Researcher: The target is a Rieske domain-containing protein from Burkholderiales.

Target sequence: MSWKKVCSLNELEQNQIMEFDVDGTPVAVVRGDNQTVVIPPMCPHLEEPLCQGICDGQTLTCHKHLWQWNLETGEPLGLAQKPLKRYDSKVEGELLFALIDHEILYDYE

Starting binder: GRRIRVRLKASDEEIESFIGEAELIEEGDNYRLIIRTKAREKSEPDIEEEELIPLSIPKRIVLDFLRLVLESEWSGPEKYIKEMLERILEALQ

The predicted pose of the binder on its target:
């Protein structure tokens, strides 16, 4: 287990969702109101990129069926029936780090 | 500012009742999308109520985002959410 550099926060605007590759592990990064969160890049519902969704600062909404999550907790909201999984993350200076042991995946079957 | 409201009542072979309301409300550089639904499937005793967290969509992307949402296949009572969003997109254009 090790902390890996994901990106500089200067690469992200408020509420932006971007994909990054961290040593072969694809992730998405969402800059919310209180926290910048590192998540698997695909929606818990269907294998569709969350970067095509919307963050309003506190709630992440997937474009496919408008599934929603509390960004900071991963709690399903509205129509969502599965939680949003997240990597532990931390900010040091301008840099975002994530604790990546293995790629987090969803079971779509 | 601009406000589009769609109300839908429906039933079909599997859905005893669906009642939904969707609103798109202009707020500055954004639209706010609000969706509330109440549905009962014929095979189920319970009424399911859903209220989405209001979604703030930048005006510059609202058409593209709604079109992207509408490319999906929706099932069960949620197919009527898709119908409400189709009507919102049509009115917005």
């Amino acid at each position: 287990m090790s902390w890996k550099k994901v990106c500089s926060l200067n690469e992200l605007e408020q509420n932006q969702i971007m994909e990054f590759d961290v040593d072969g592990t694809p992730v998405a990064v969402v800059r919310g109101d209180n926290q910048t969160v590192v998540i698997p890049p695909m929606c818990p519902h269907l294998e569709e990129p969350l970067c095509q969704g919307i963050c309003d600062g506190q709630t992440l909404t997937c474009h496919k069926h408008l599934w929603q999550w509390n960004l900071e907790t991963g709690e399903p909201l509205g129509l969502a029936q599965k939680p949003l999984k997240r990597y532990d993350s931390k900010v040091e200076g301008e840099l975002l780090f994530a604790l990546i042991d293995h790629e987090i995946l969803y079971d779509y079957e | 500012g601009r406000r589009i409201r769609v109300r839908l009542k429906a039933s079909d072979e599997e859905i005893e009742s669906f009642i939904g309301e969707a609103e798109l409300i202009e707020e500055g550089d954004n639209y706010r999308l609000i969706i509330r639904t109440k549905a009962r499937e014929k095979s189920e005793p319970d009424i399911e109520e859903e209220e989405l967290i209001p979604l703030s969509i930048p005006k510059r992307i609202v058409l593209d985002f709604l079109r992207l949402v509408l490319e999906s296949e929706w099932s069960g009572p949620e197919k009527y959410i898709k119908e409400m969003l189709e009507r919102i997109l049509e009115a917005l254009q």

Modeller: All structures and binding effects here are computed predictions, not experimental measurements.

Researcher: Does L68S in the binder tend to improve or spoil binding?

Modeller: It is predicted to spoil it badly. Leu68, in the binder's first helix, rests against the target's Gln52 and His63, whereas serine only grazes the target's Lys64 and His65, and the binder shifts. Serine is probably too small and polar to fill that space.

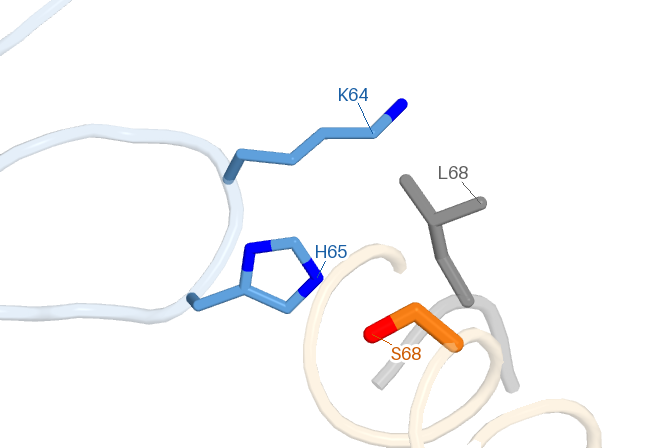
L68S beside target Lys64 and His65, with the old side chain gray, the new one orange and target residues blue. Each close-up shows one of several predicted models, with close polar atoms joined by dashes; the description keeps to bonds found in a majority of the models.

Researcher: Is binding increased, decreased or unchanged by L85G?

Modeller: Greatly decreased, in the prediction. Leu85, in the binder's second helix, hardly reaches target Leu66, yet with glycine no reliable bound arrangement emerges. The leucine may support the binder's own fold, which flexible glycine would loosen.

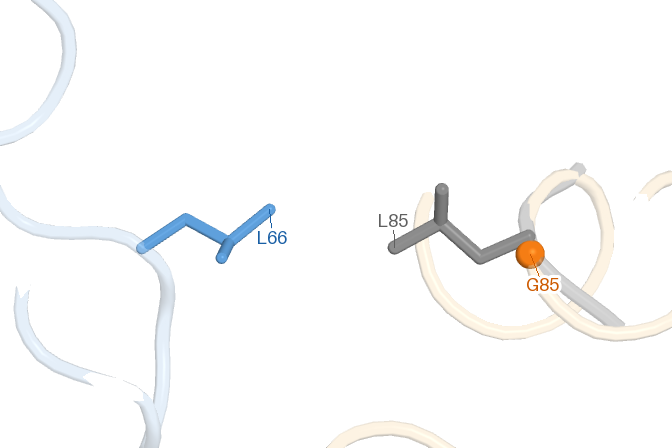
L85G overlaid on the earlier complex, with target Leu66.

Researcher: Does W74Y help, hurt or make no difference?

Modeller: It makes little predicted difference, so Trp74 stays. From a binder loop, tryptophan lies against target His65 and Leu66, while tyrosine keeps only His65. The smaller aromatic ring seems adequate in this design.

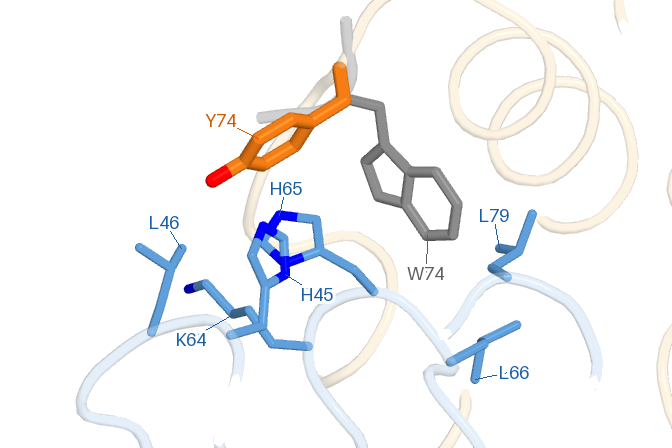
W74Y among target His45, Leu46, Lys64, His65, Leu66 and Leu79.

Researcher: What's the verdict on V69W?

Modeller: Unfavourable, with much weaker predicted binding. Val69, in the binder's first helix, sits against target His63 and Leu66. Tryptophan keeps both, reaches target Lys64 and hydrogen-bonds to the His63 backbone. However, binder Glu50 and Leu52 lose target Leu79, and Leu52 also loses Leu66, suggesting that the bulky ring pries their strand away.

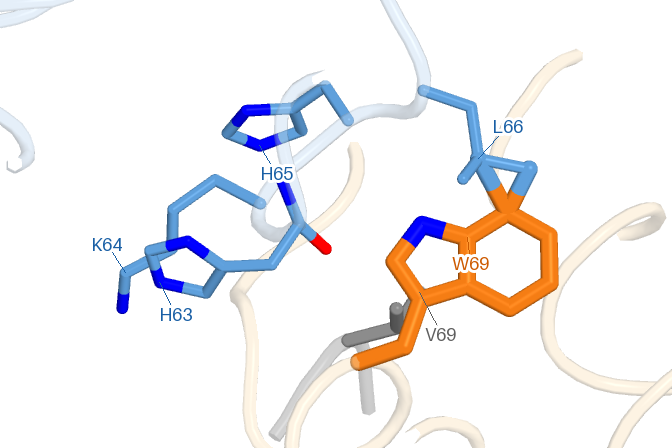
V69W with target His63, Lys64, His65 and Leu66.

Researcher: Is the E50S variant a stronger or weaker binder than the best design so far?

Modeller: Neither; it is predicted to bind about equally, so the starting design stands. Glu50, on the binder's fourth strand, leans on target Leu79, which serine scarcely reaches. That contact appears dispensable.

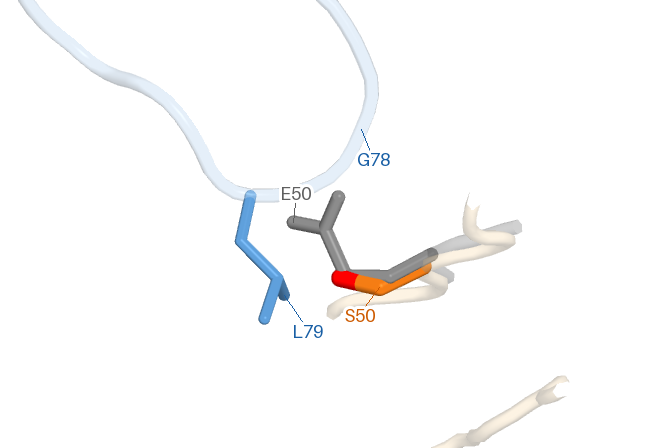
E50S with target Gly78 and Leu79.

Researcher: Does L55M improve binding or spoil it?

Modeller: It improves predicted binding and is carried forward. Leu55, on the binder's fourth strand, contacts target Ile54 and Thr61, and methionine adds target Leu66. Its longer, flexible chain probably fits this largely nonpolar patch better, although binder Leu68 loses target Gln52 and binder Ile81 loses target Leu79.

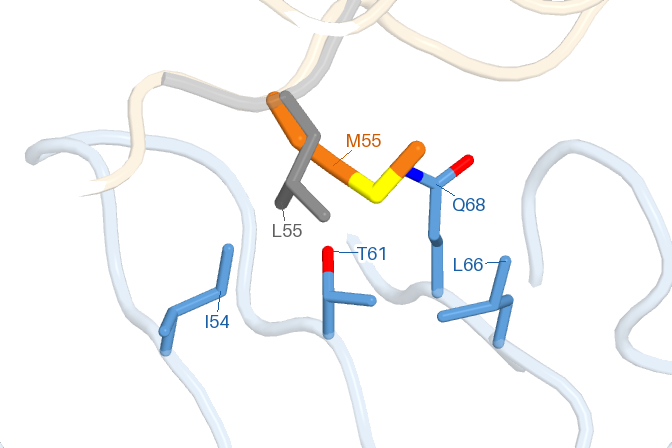
L55M with target Ile54, Thr61, Leu66 and Gln68.

Researcher: How would you classify binding after K9E: increased, decreased or unchanged?

Modeller: Increased, by prediction, so K9E joins L55M. Neither residue at this site on the binder's first strand keeps contact with the target. Elsewhere, the backbone of binder Ser56 gains a hydrogen bond to target Asp56, and binder Ser72 regains its bond to the backbone of target Lys64. The contacts don't explain how the charge reversal does this.

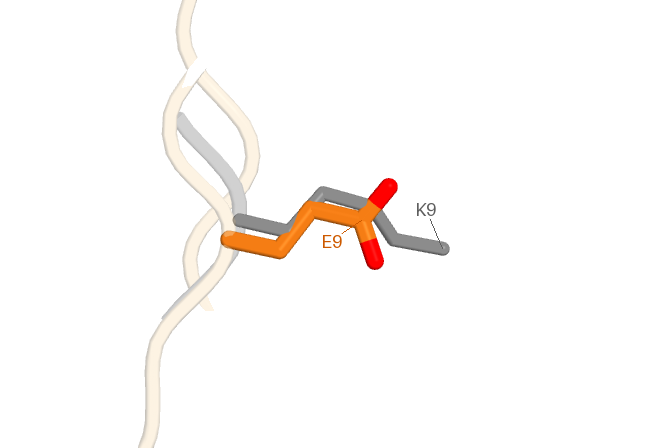
K9E, with no target residue near enough to draw.

Researcher: Would you rate L85Q as helpful, harmful or neutral?

Modeller: Very harmful to modelled binding. Binder Leu85 only brushes target Leu66, but the glutamine variant cannot be placed with confidence. Since glutamine suits helices, this and the glycine result suggest that the fold needs nonpolar bulk here.

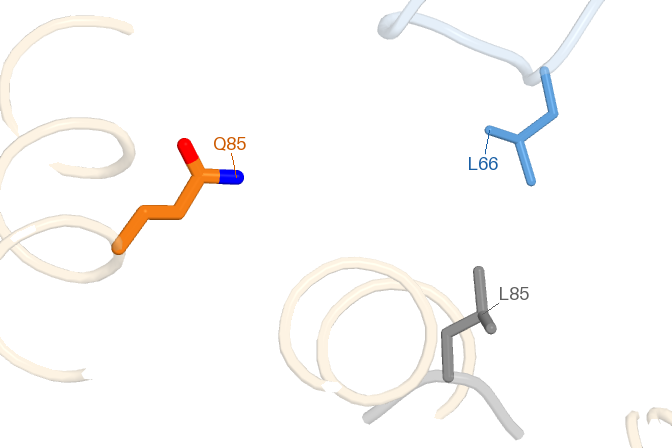
L85Q overlaid on the earlier complex, with target Leu66.

Researcher: What's the verdict on W74Y, now alongside L55M and K9E?

Modeller: Strongly unfavourable for predicted binding. Binder Trp74 covers target His65 and Leu66, while tyrosine now yields no trustworthy complex. The contacts don't show why, but a change tolerated in one sequence need not be tolerated in another.

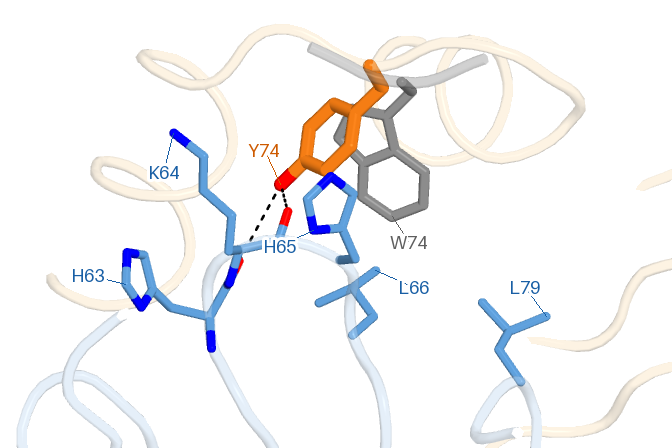
W74Y with target His63, Lys64, His65, Leu66 and Leu79.

Researcher: Does M55T make a stronger binder or a weaker one?

Modeller: A far weaker one, as modelled. The binder's methionine spans target Ile54, Thr61 and Leu66; threonine instead hydrogen-bonds to target Asp56, including its backbone. The binder moves, and its Ser56 and Glu73 lose their backbone hydrogen bonds to the target. The new polar contacts apparently cannot replace the nonpolar ones.

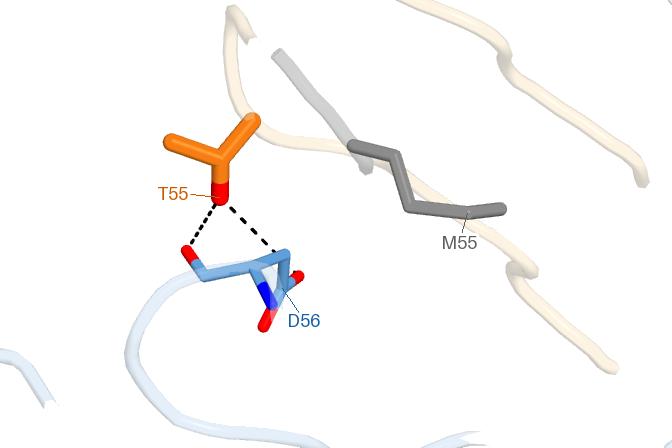
M55T with target Asp56, the two binders superimposed.

Researcher: Would L68Q tend to improve binding or spoil it?

Modeller: It is expected to spoil it severely. Binder Leu68 lies against target His63, whereas glutamine meets target Lys64 and hydrogen-bonds to His65. The binder repositions, and its Met55 leaves target Leu66. An amide seems a poor substitute for leucine's nonpolar surface.

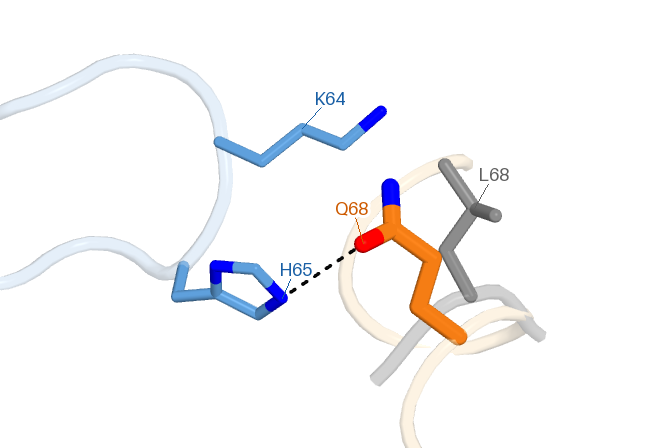
L68Q with target Lys64 and His65, the two binders superimposed.

Researcher: Does I53Y leave binding increased, decreased or unchanged?

Modeller: Sharply decreased, in the model. Ile53, on the binder's fourth strand, nestles against target Thr59, Gln68 and Leu77, with a backbone hydrogen bond to Gln68. Tyrosine trades all this for target Leu79, and binder Ser56 loses its bond to target Asp56. The ring probably cannot fit where isoleucine does.

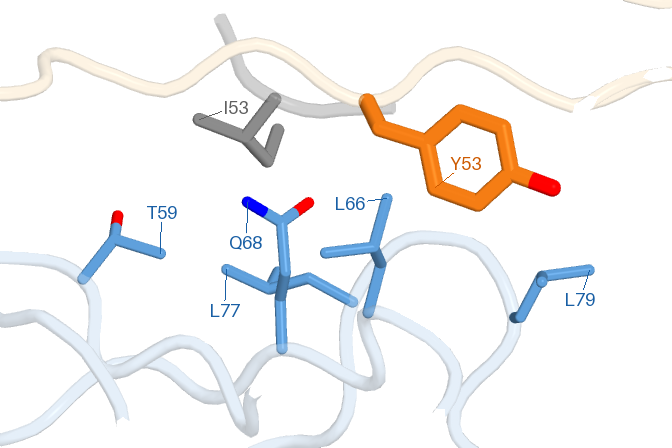
I53Y with target Thr59, Leu66, Gln68, Leu77 and Leu79.

Researcher: Rate E50G: does it help or hurt, or is it neutral?

Modeller: It hurts predicted binding greatly. Like serine earlier, glycine nearly gives up target Leu79, so that loss is an unlikely cause. Here binder Met55 and Val69 also lose target Leu66. Glycine may make the strand too flexible, though the serine comparison comes from a different background.

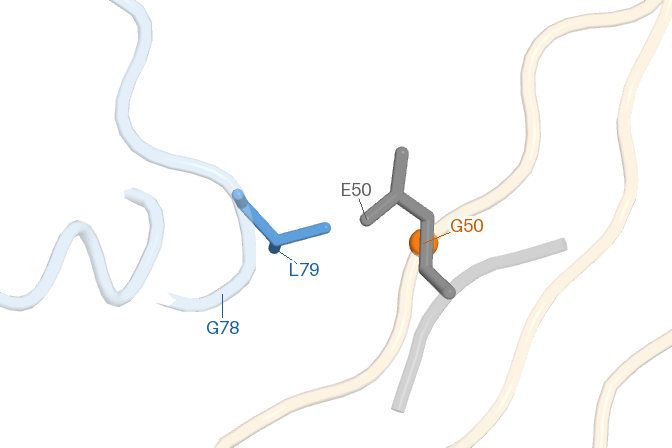
E50G with target Gly78 and Leu79.

Researcher: What's the verdict on E73D?

Modeller: Unfavourable, with far weaker computed binding. Glu73, in a binder loop, hydrogen-bonds through its backbone to target His65. Aspartate holds no lasting contact, and the binder settles differently. The charge is the same, so the shorter side chain may be altering the loop's shape.

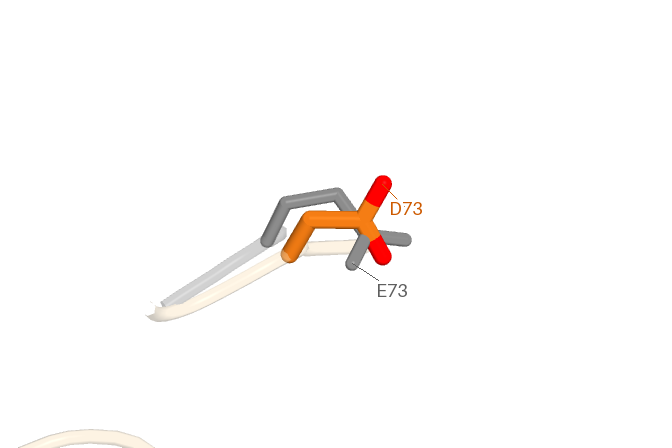
E73D in superimposed binders, with no target residue near enough to draw.

Researcher: Which describes the V69Y variant, a stronger or a weaker binder?

Modeller: A much weaker one, by prediction. Binder Val69 touches target His63 and Leu66, but tyrosine finds no stable partner and the binder is displaced. Together with tryptophan, this suggests there is too little room for a large aromatic ring.

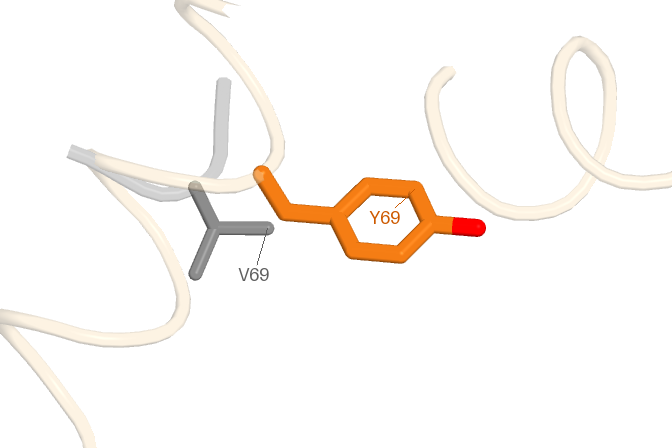
V69Y in superimposed binders, with no target residue near enough to draw.

Researcher: Is L68T likely to improve or spoil binding?

Modeller: It spoils predicted binding by a wide margin. Threonine gives up leucine's contact with target His63 and only skims Lys64, while binder Met55 loses target Leu66. Short, polar and branched near the backbone, it probably suits neither the helix nor this surface.

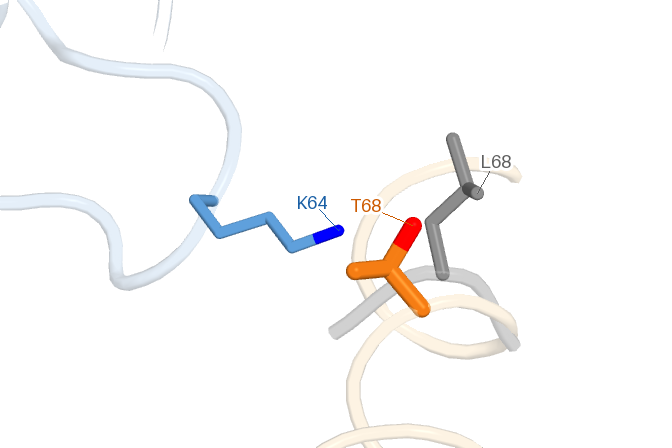
L68T with target Lys64, the two binders superimposed.

Researcher: And with L68Y, is binding increased, decreased or unchanged?

Modeller: Greatly decreased, as computed. Tyrosine lies against target His65 instead of His63, and binder Ser56 and Ser72 lose their hydrogen bonds to the target. With smaller and larger replacements all faring poorly, leucine's shape and nonpolar character both seem to matter.

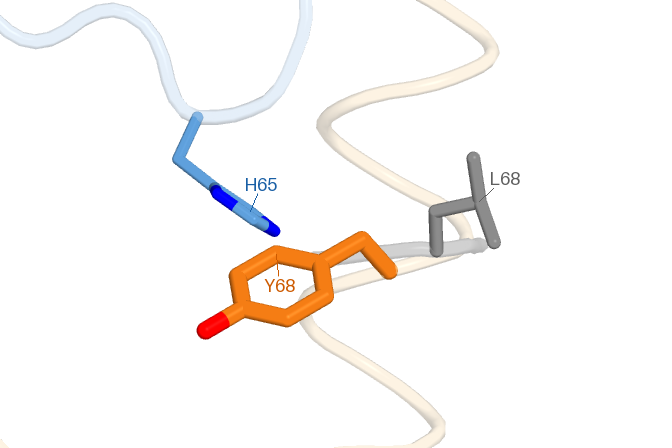
L68Y with target His65, the two binders superimposed.

Researcher: Is I35Y helpful, harmful or neutral?

Modeller: Very harmful, the model predicts. Ile35, on the binder's third strand, has only marginal contact with target Leu66. Tyrosine reaches target Leu79, but the binder shifts, parting its Met55 from target Leu66 and its Phe65 from target Gly53. The added bulk may disturb the packing behind the binding face.

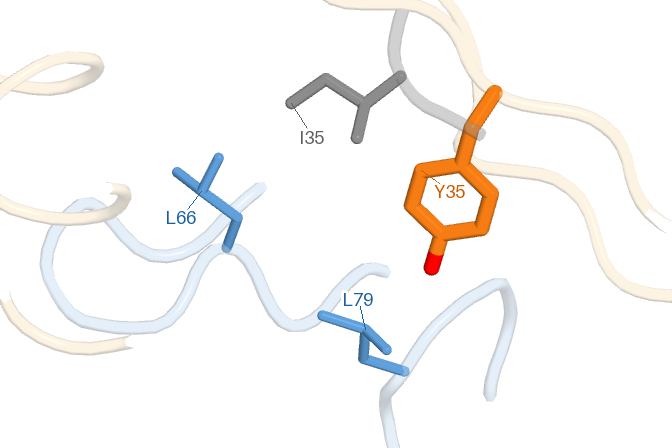
I35Y with target Leu66 and Leu79.

Researcher: What's the verdict on E51H?

Modeller: Favourable: predicted binding improves, and the change is kept. Glu51, on the binder's fourth strand, hardly meets target Gly78. Histidine hydrogen-bonds to that glycine's backbone and rests against target Leu79. A ring that can donate a hydrogen bond plausibly suits exposed backbone beside a nonpolar side chain.

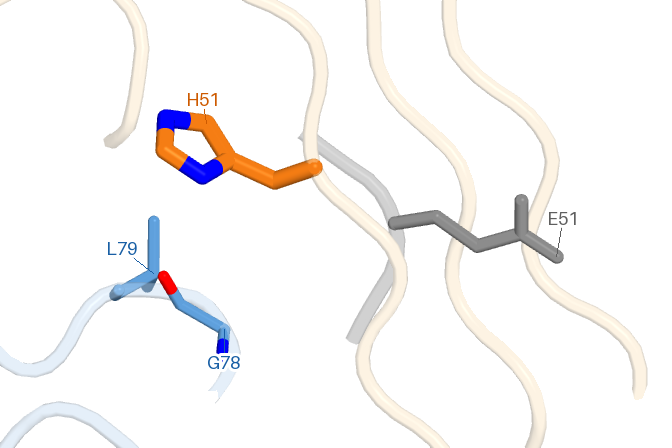
E51H with target Gly78 and Leu79.

Researcher: Which design is best overall?

Modeller: The one carrying K9E, E51H and L55M. It is predicted to bind far better than the starting design, with a confidently modelled interface.

Final binder: GRRIRVRLEASDEEIESFIGEAELIEEGDNYRLIIRTKAREKSEPDIEEEHLIPMSIPKRIVLDFLRLVLESEWSGPEKYIKEMLERILEALQ

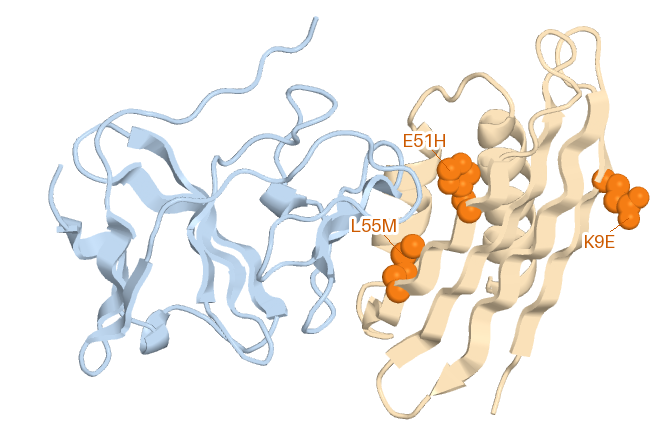
The final complex, with the target pale blue, the binder pale orange and the K9E, E51H and L55M side chains as orange spheres.

Researcher: What does this target want from a binder?

Modeller: The predictions favour nonpolar cover over the target's Ile54, His63 and Leu66. On the binder, that means flexible Met55 alongside Ile57, with aromatic Phe65, aliphatic Leu68 and compact Val69 on the first helix. Binder Trp74, against target His65 and Leu66, is a safer choice than tyrosine.

Around that patch, they favour hydrogen bonds involving backbone: binder His51 to target Gly78, binder Pro54 to target Gln68, binder Ser56 to target Asp56, and binder Ser72 and Glu73 to target Lys64 and His65 respectively. Binder His51, Ile53 and Glu78 cover target Leu79. Away from the interface, binder Glu9 is favoured for unclear reasons.

In the binder, the predictions argue against large aromatic rings at 35, 53, 68 and 69, small or polar replacements at 55, 68 and 85, glycine at 50 and aspartate at 73. A new hydrogen bond does not appear to pay when it costs the existing nonpolar fit.